Reading a nanobody interface with archaeal ribosomal protein eL20

A leucine on a target strand, touched by two nanobody loops at once, marks this site on eL20, a protein of the archaeal large ribosomal subunit. Every verdict on binding here, like every structure, comes from computation rather than experiment.

Target sequence: MAKIFRITGIMSKKGKDPLYFRKEYKALKPEDALEILYSEFGGRYKVKRSRIKILNIEEIKPEDVTDPVLKKLVTA

Starting nanobody: EVQLLESGGGEVQPGGSLRLSCAASGSTIRYQMMSWYRQAPGKQREWVSTIVFQGDTDYAESVKGRFTISRDNAKNTLYLQMSSLRAEDTAVYYCARASDSPSYSTLEPKYWGQGTLVTVKP

In silico complex, binder last:
């Protein structure tokens, strides 16, 4: 079964204060979760990888998931 | 299951140097935000330094330029290199695994070590 990773970091946009983010992803290993994050931020938010700083990657249990869609998938 | 064990404390003269170690067991620290804190007698525990997954470091103003945080992922060990030590650096030093707070917040980290005493003689 795939694991669940919570990634905490900062993203920045020109001329704005840094924004903290917390994202949760289903993946086999931490590096896979990171690639999902970079793809999502690049594609959806148009934020370059160089503007993202990853602070922490933590494996979490299904019951600790806070993303409502992911929680439904992993606790059902 | 996660355990943190500090070592390397001792007595040192002003201007001297020490390297503290924090051996981690139970999980890798490679991906983790890790910190050092210290508590002087009669004072509250204060933040000293943090290292994040992608290698960036930050320091309390009182130690900036004198202390260096680092880690060795192969040994699963966090370090604090202290130099130009002063009497006010006398404290018990703790390593800590970060909370999931989005800032280097005052929220308690998830895991703490037992501490190692550093004494800078007058």
């Amino acid at each position: 079964m795939a694991k669940i990773f919570r990634i905490t970091g900062i993203m920045s946009k020109k001329g704005k204060d840094p924004l903290y983010f917390r994202k949760e992803y289903k993946a086999l290993k931490p590096e896979d979760a990171l690639e999902i994050l970079y793809s999502e931020f690049g594609g959806r938010y148009k934020v370059k990888r160089s503007r993202i700083k990853i602070l922490n990657i933590e494996e979490i249990k299904p019951e600790d998931v806070t993303d409502p869609v992911l929680k439904k998938l992993v606790t059902a | 299951e996660v355990q943190l064990l500090e070592s390397g404390g001792g007595e040192v003269q002003p201007g001297g140097s020490l390297r503290l170690s924090c051996a981690a067991s139970g999980s890798t620290i490679r991906y983790q935000m890790m910190s050092w804190y210290r508590q002087a007698p009669g004072k509250q525990r204060e933040w000293v330094s943090t290292i994040v997954f992608q290698g960036d470091t930050d320091y309390a103003e009182s130690v900036k330029g004198r202390f260096t945080i680092s880690r060795d992922n192969a040994k699963n060990t966090l370090y604090l290199q202290m130099s130009s030590l002063r009497a006010e650096d006398t404290a018990v030093y703790y390593c800590a695994r970060a909370s999931d707070s989005p800032s280097y917040s005052t929220l308690e980290p998830k895991y703490w070590g037992q501490g190692t005493l550093v004494t800078v003689k007058p």

Numbering runs sequentially along each chain, without an antibody scheme. The leucine is target L55, met by binder M33 in CDR1 and V52 in CDR2, while CDR3 reaches target R6, Y20, R22 and E58. Mutations are always in the binder, and each mutant is compared with its parent, the best design so far.

Q: What does P102R do in CDR3?

A: Predicted binding is essentially unchanged, and the parent stays. Proline rests against target Y20 and hydrogen-bonds to it through the backbone, whereas arginine only grazes it. Those contacts appear dispensable.

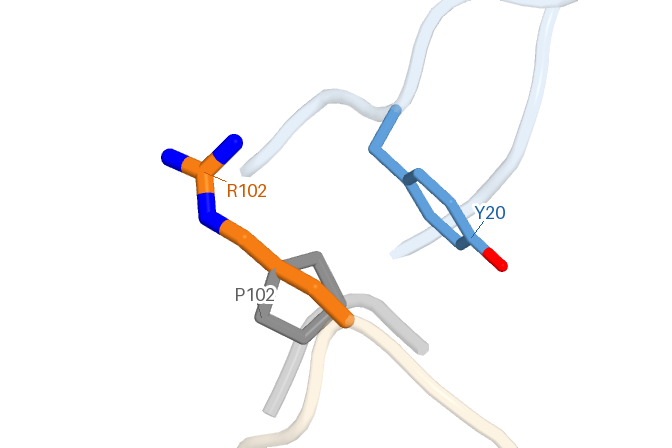
P102R beside target Y20, with the old side chain gray, the new one orange and target residues blue. These views use one predicted model apiece and draw its polar contacts as dashes; the description keeps to bonds found in a majority of the models.

Q: How does Q54S, in CDR2, fare?

A: It brings a predicted gain and becomes the parent. Glutamine hydrogen-bonds to target Y38 and the backbone of I54, and leans on I54; serine instead pairs with I54 backbone to backbone. CDR3 also shifts: binder S99 and D100 gain hydrogen bonds to target E58 and binder L107 meets target L55, while binder P102 leaves Y20 and K110 loses its salt bridge to E58. The smaller residue may let the whole nanobody settle differently.

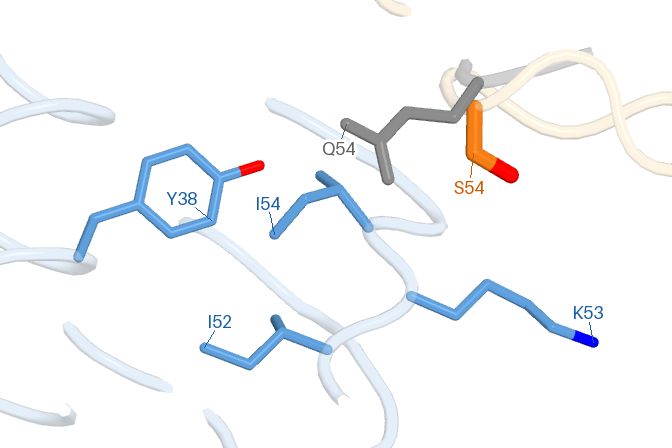
Q54S with target Y38, I52, K53 and I54.

Q: V52I adds one carbon to CDR2. What follows?

A: A large predicted loss. Valine sits against target L55, but the mutant cannot be placed reliably on the target. The fit may be sensitive to side-chain shape.

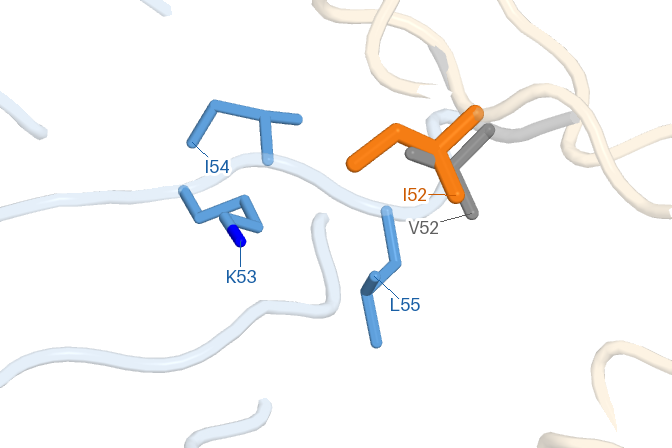
V52I near target K53, I54 and L55.

Q: What if D56L removes a charge from CDR2?

A: The mutant ranks far lower. Aspartate lies against target K53 and forms a salt bridge with it; leucine yields no dependable model of the complex. Lost charge pairing is a tempting explanation, but one substitution cannot establish it.

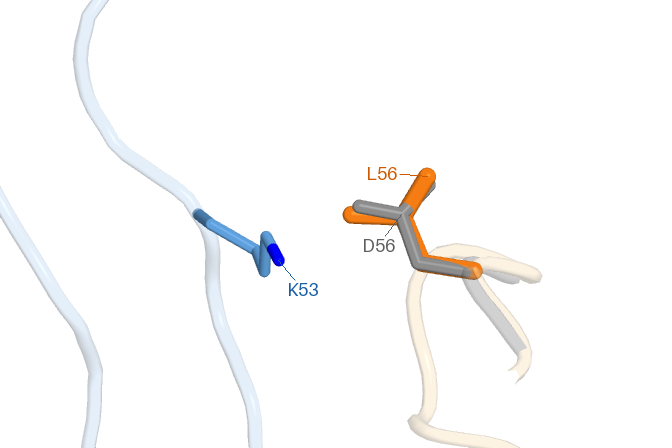
D56L laid onto the parent's pose, beside target K53.

Q: How does F53Q, also in CDR2, compare?

A: Predicted binding is reduced. Phenylalanine covers target L34, I54 and I57 while its backbone pairs with L55. Glutamine leaves the binding arrangement uncertain, plausibly because a polar amide suits this hydrophobic patch poorly.

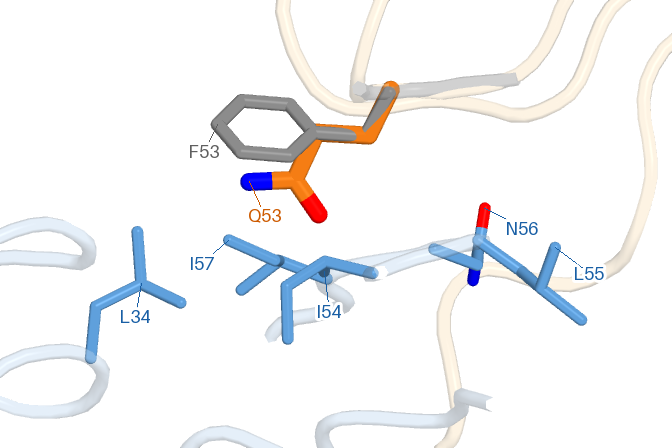
F53Q laid onto the parent's pose, with target L34, I54, L55 and I57.

Q: What comes of P102G in CDR3?

A: It outperforms the parent in silico and is carried forward with Q54S. Proline by now only brushes target R22, and glycine merely skims R6, R22 and T66. The new contacts arise nearby: the backbones of binder D100 and L107 hydrogen-bond to target R6 and Y20 respectively, and binder T106 settles against Y20. Glycine's flexibility probably helps its neighbours find these positions.

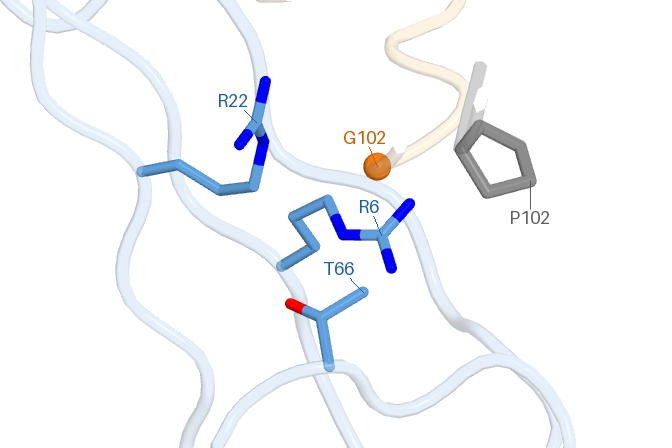
P102G with target R6, R22 and T66.

Q: D100E lengthens an acidic CDR3 side chain. What is the effect?

A: It is predicted to be damaging. Either residue forms a salt bridge with target R22, a hydrogen bond to Y20 and backbone hydrogen bonds to R6 and E58, while nestling against R6, T8 and R22. The contacts do not explain the loss.

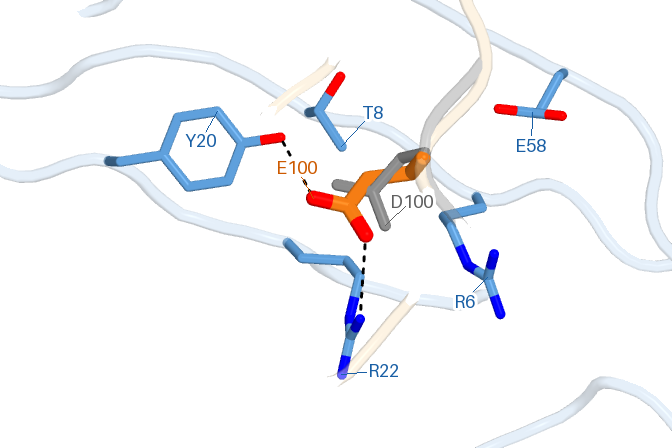
D100E among target R6, T8, Y20, R22 and E58.

Q: Where does the CDR3 mutant L107Y rank?

A: Far lower. Leucine touches target T8, L55 and N56, and its backbone bonds to Y20; tyrosine keeps no consistent contact. Binder S99 also loses its bond to target E58, and binder D100, though gaining a salt bridge to R6, approaches the like-charged E58. The ring seems unable to use leucine's space, unsettling the loop.

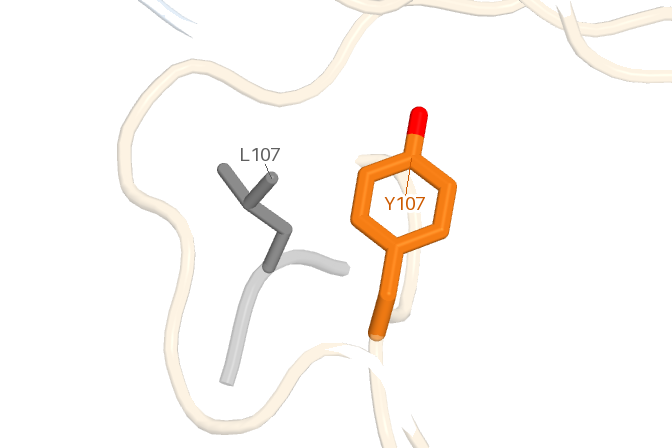
L107Y with the old binder laid onto the new pose and no target residue close enough to draw.

Q: What happens with D56Y in CDR2?

A: It is predicted to be tolerated, though aspartate is retained. Tyrosine still lies along target K53, without the salt bridge. Binder S54 gains a hydrogen bond to the backbone of target I54, and binder L107 loses touch with T8. The charge thus appears optional, and why leucine fares so much worse remains unclear.

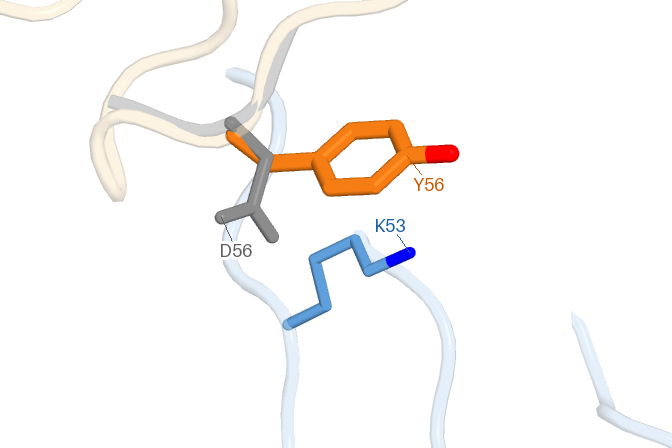
D56Y beside target K53.

Q: How does S101Y affect the design?

A: Predicted binding is sharply reduced. This CDR3 serine scarcely reaches target R6, yet tyrosine leaves no trustworthy pose. A position with little contact may still lack room for a ring.

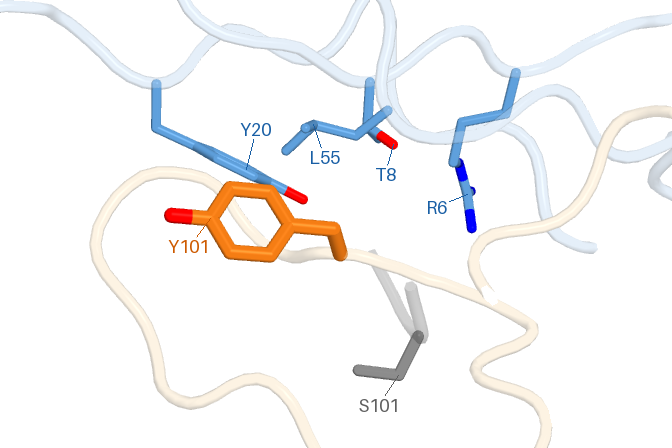
S101Y laid onto the parent's pose, with target R6, T8, Y20 and L55.

Q: What does a larger aromatic residue, F53W, do in CDR2?

A: It underperforms badly in silico. Phenylalanine's fit against target L34, I54 and I57 gives way to an unresolved placement. Taken with F53Q, this suggests that the patch selects for size as well as hydrophobicity.

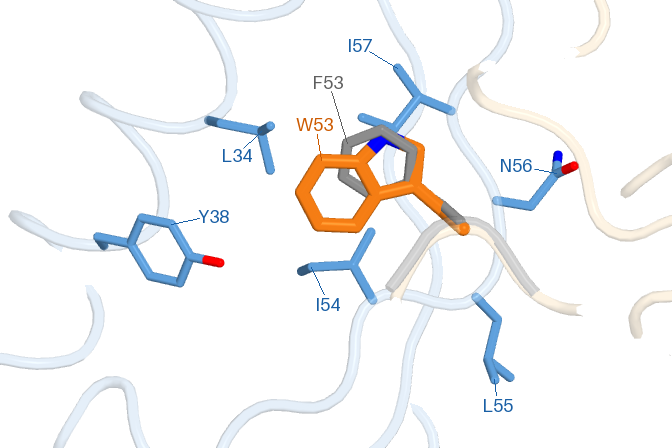
F53W with target L34, Y38, I54, L55 and I57.

Q: And S101D in CDR3?

A: It ranks about level with the parent, which is kept. Aspartate, like serine, makes only glancing contact with target R6 and forms no salt bridge. Compactness seems to matter more here than charge.

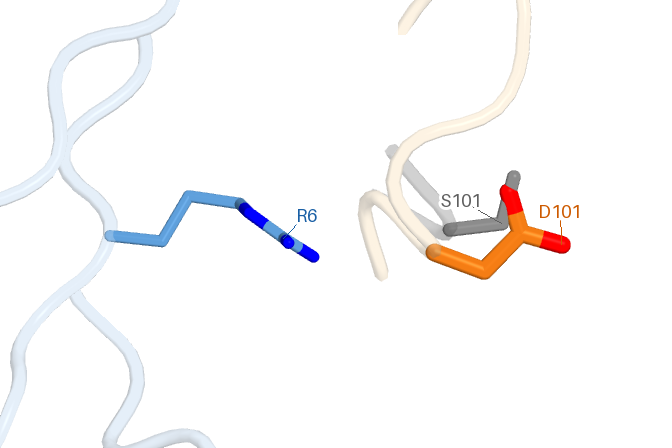
S101D beside target R6.

Q: V52R puts a long, charged residue into CDR2. How does it fare?

A: The result is a predicted loss. Arginine contacts target L55 as valine does, so contacts alone give no reason. Both replacements tried here are larger than valine, but isoleucine does more harm, so size cannot be the whole story.

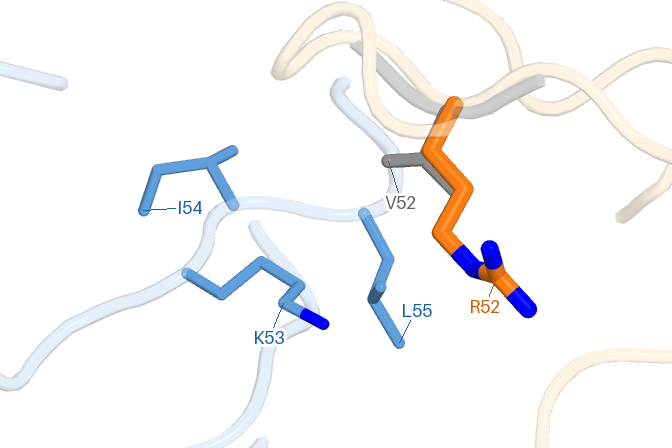
V52R near target K53, I54 and L55.

Q: What results from D100T in CDR3?

A: Predicted binding holds steady, and aspartate stays. Threonine gives up the salt bridge to target R22 and the bond to Y20, but hydrogen-bonds to R6 and E58. The backbone of binder G102 picks up R22, while binder T106 and L107 lose their Y20 contacts. One polar network apparently substitutes for another.

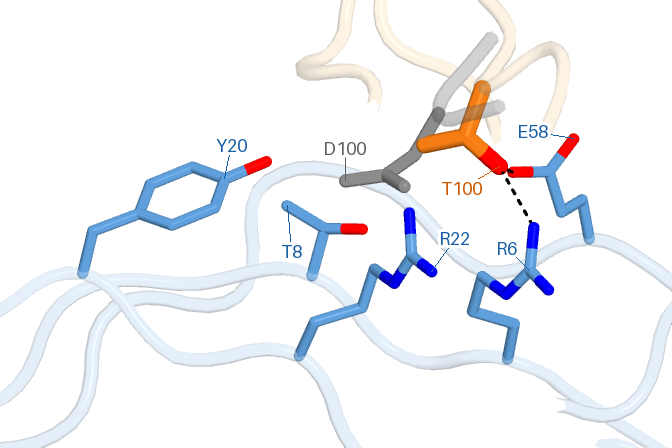
D100T among target R6, T8, Y20, R22 and E58.

Q: How does G102I, in the same loop, compare?

A: It is predicted to be severely damaging. Like glycine, isoleucine hardly meets target R6 and R22, but binder D100 loses its backbone bond to R6, its contact with T8 and its bond to Y20. A branched residue may restrict the loop shape that glycine permits.

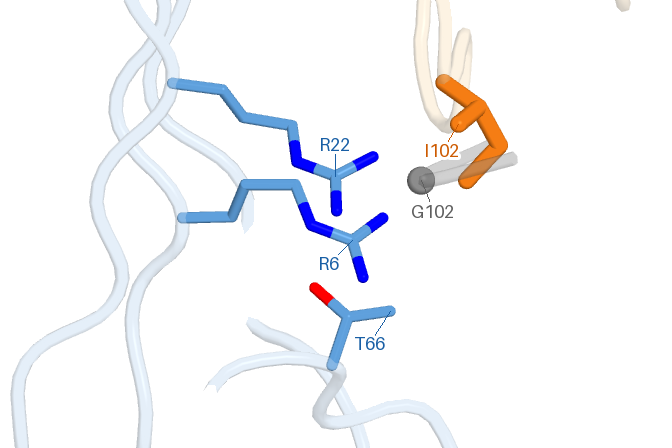
G102I with target R6, R22 and T66.

Q: Q32N shortens an amide side chain in CDR1. What happens?

A: Predicted binding is improved, and this mutant becomes the parent. Asparagine preserves glutamine's hydrogen bond to the backbone of target I57 and adds one to N56. The shorter reach likely positions the amide to serve both partners.

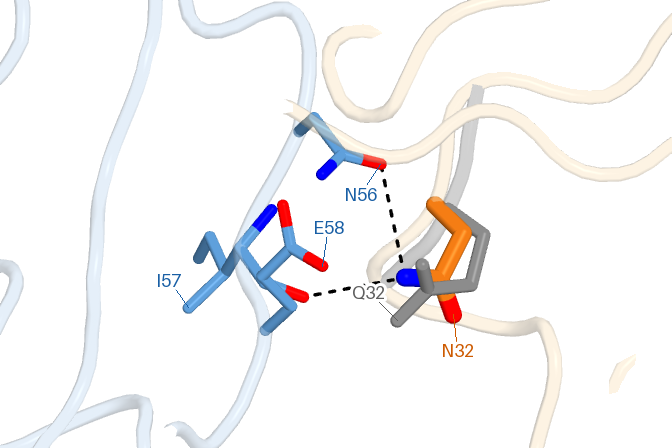
Q32N with target N56, I57 and E58.

Q: What about A98Y, near the start of CDR3?

A: It is neutral in silico and is not adopted. Alanine and tyrosine both only brush target N56, suggesting that the added bulk stays outside the interface.

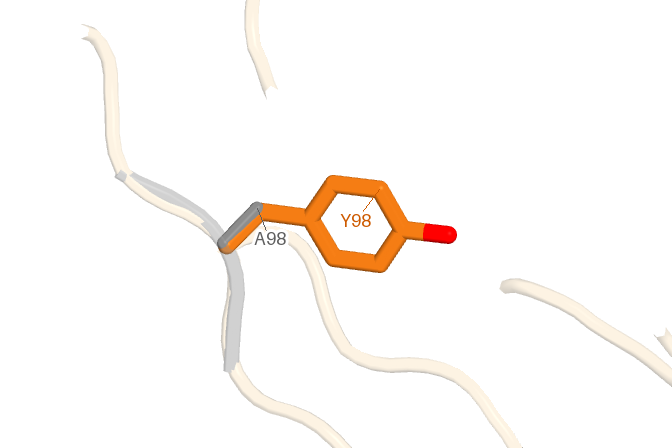
A98Y, with no target residue close enough to draw.

The best design overall is Q32N+Q54S+P102G. It ranks far higher than the start, and its interface is predicted with moderate confidence.

Final sequence: EVQLLESGGGEVQPGGSLRLSCAASGSTIRYNMMSWYRQAPGKQREWVSTIVFSGDTDYAESVKGRFTISRDNAKNTLYLQMSSLRAEDTAVYYCARASDSGSYSTLEPKYWGQGTLVTVKP

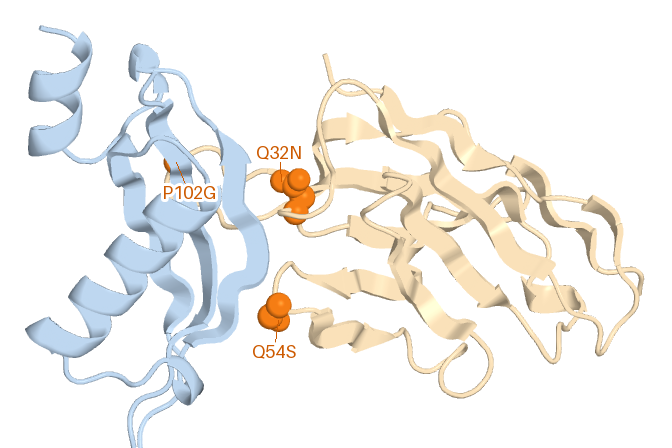
The final complex, with the target pale blue, the binder pale orange and the Q32N+Q54S+P102G side chains as orange spheres.

The predictions favor a binder that pairs its backbone with the target strand from I54 to I57, here through binder Y31, M33, F53 and S54. Around that pairing they prefer asparagine at binder position 32 to reach target N56, valine at 52 against L55, phenylalanine at 53 over L34, I54 and I57, and a small serine at 54. Position 56 accepts aspartate or tyrosine against target K53, but not leucine.

In CDR3, they favor a short polar residue, aspartate or threonine, at 100 near target R6 and E58, a compact residue at 101, glycine at 102, and leucine at 107 against target L55 and N56. The main thing to avoid is extra bulk at binder positions 52, 53 and 107, along with glutamate at 100, tyrosine at 101 and isoleucine at 102. On this surface, even one added carbon can bring a predicted loss.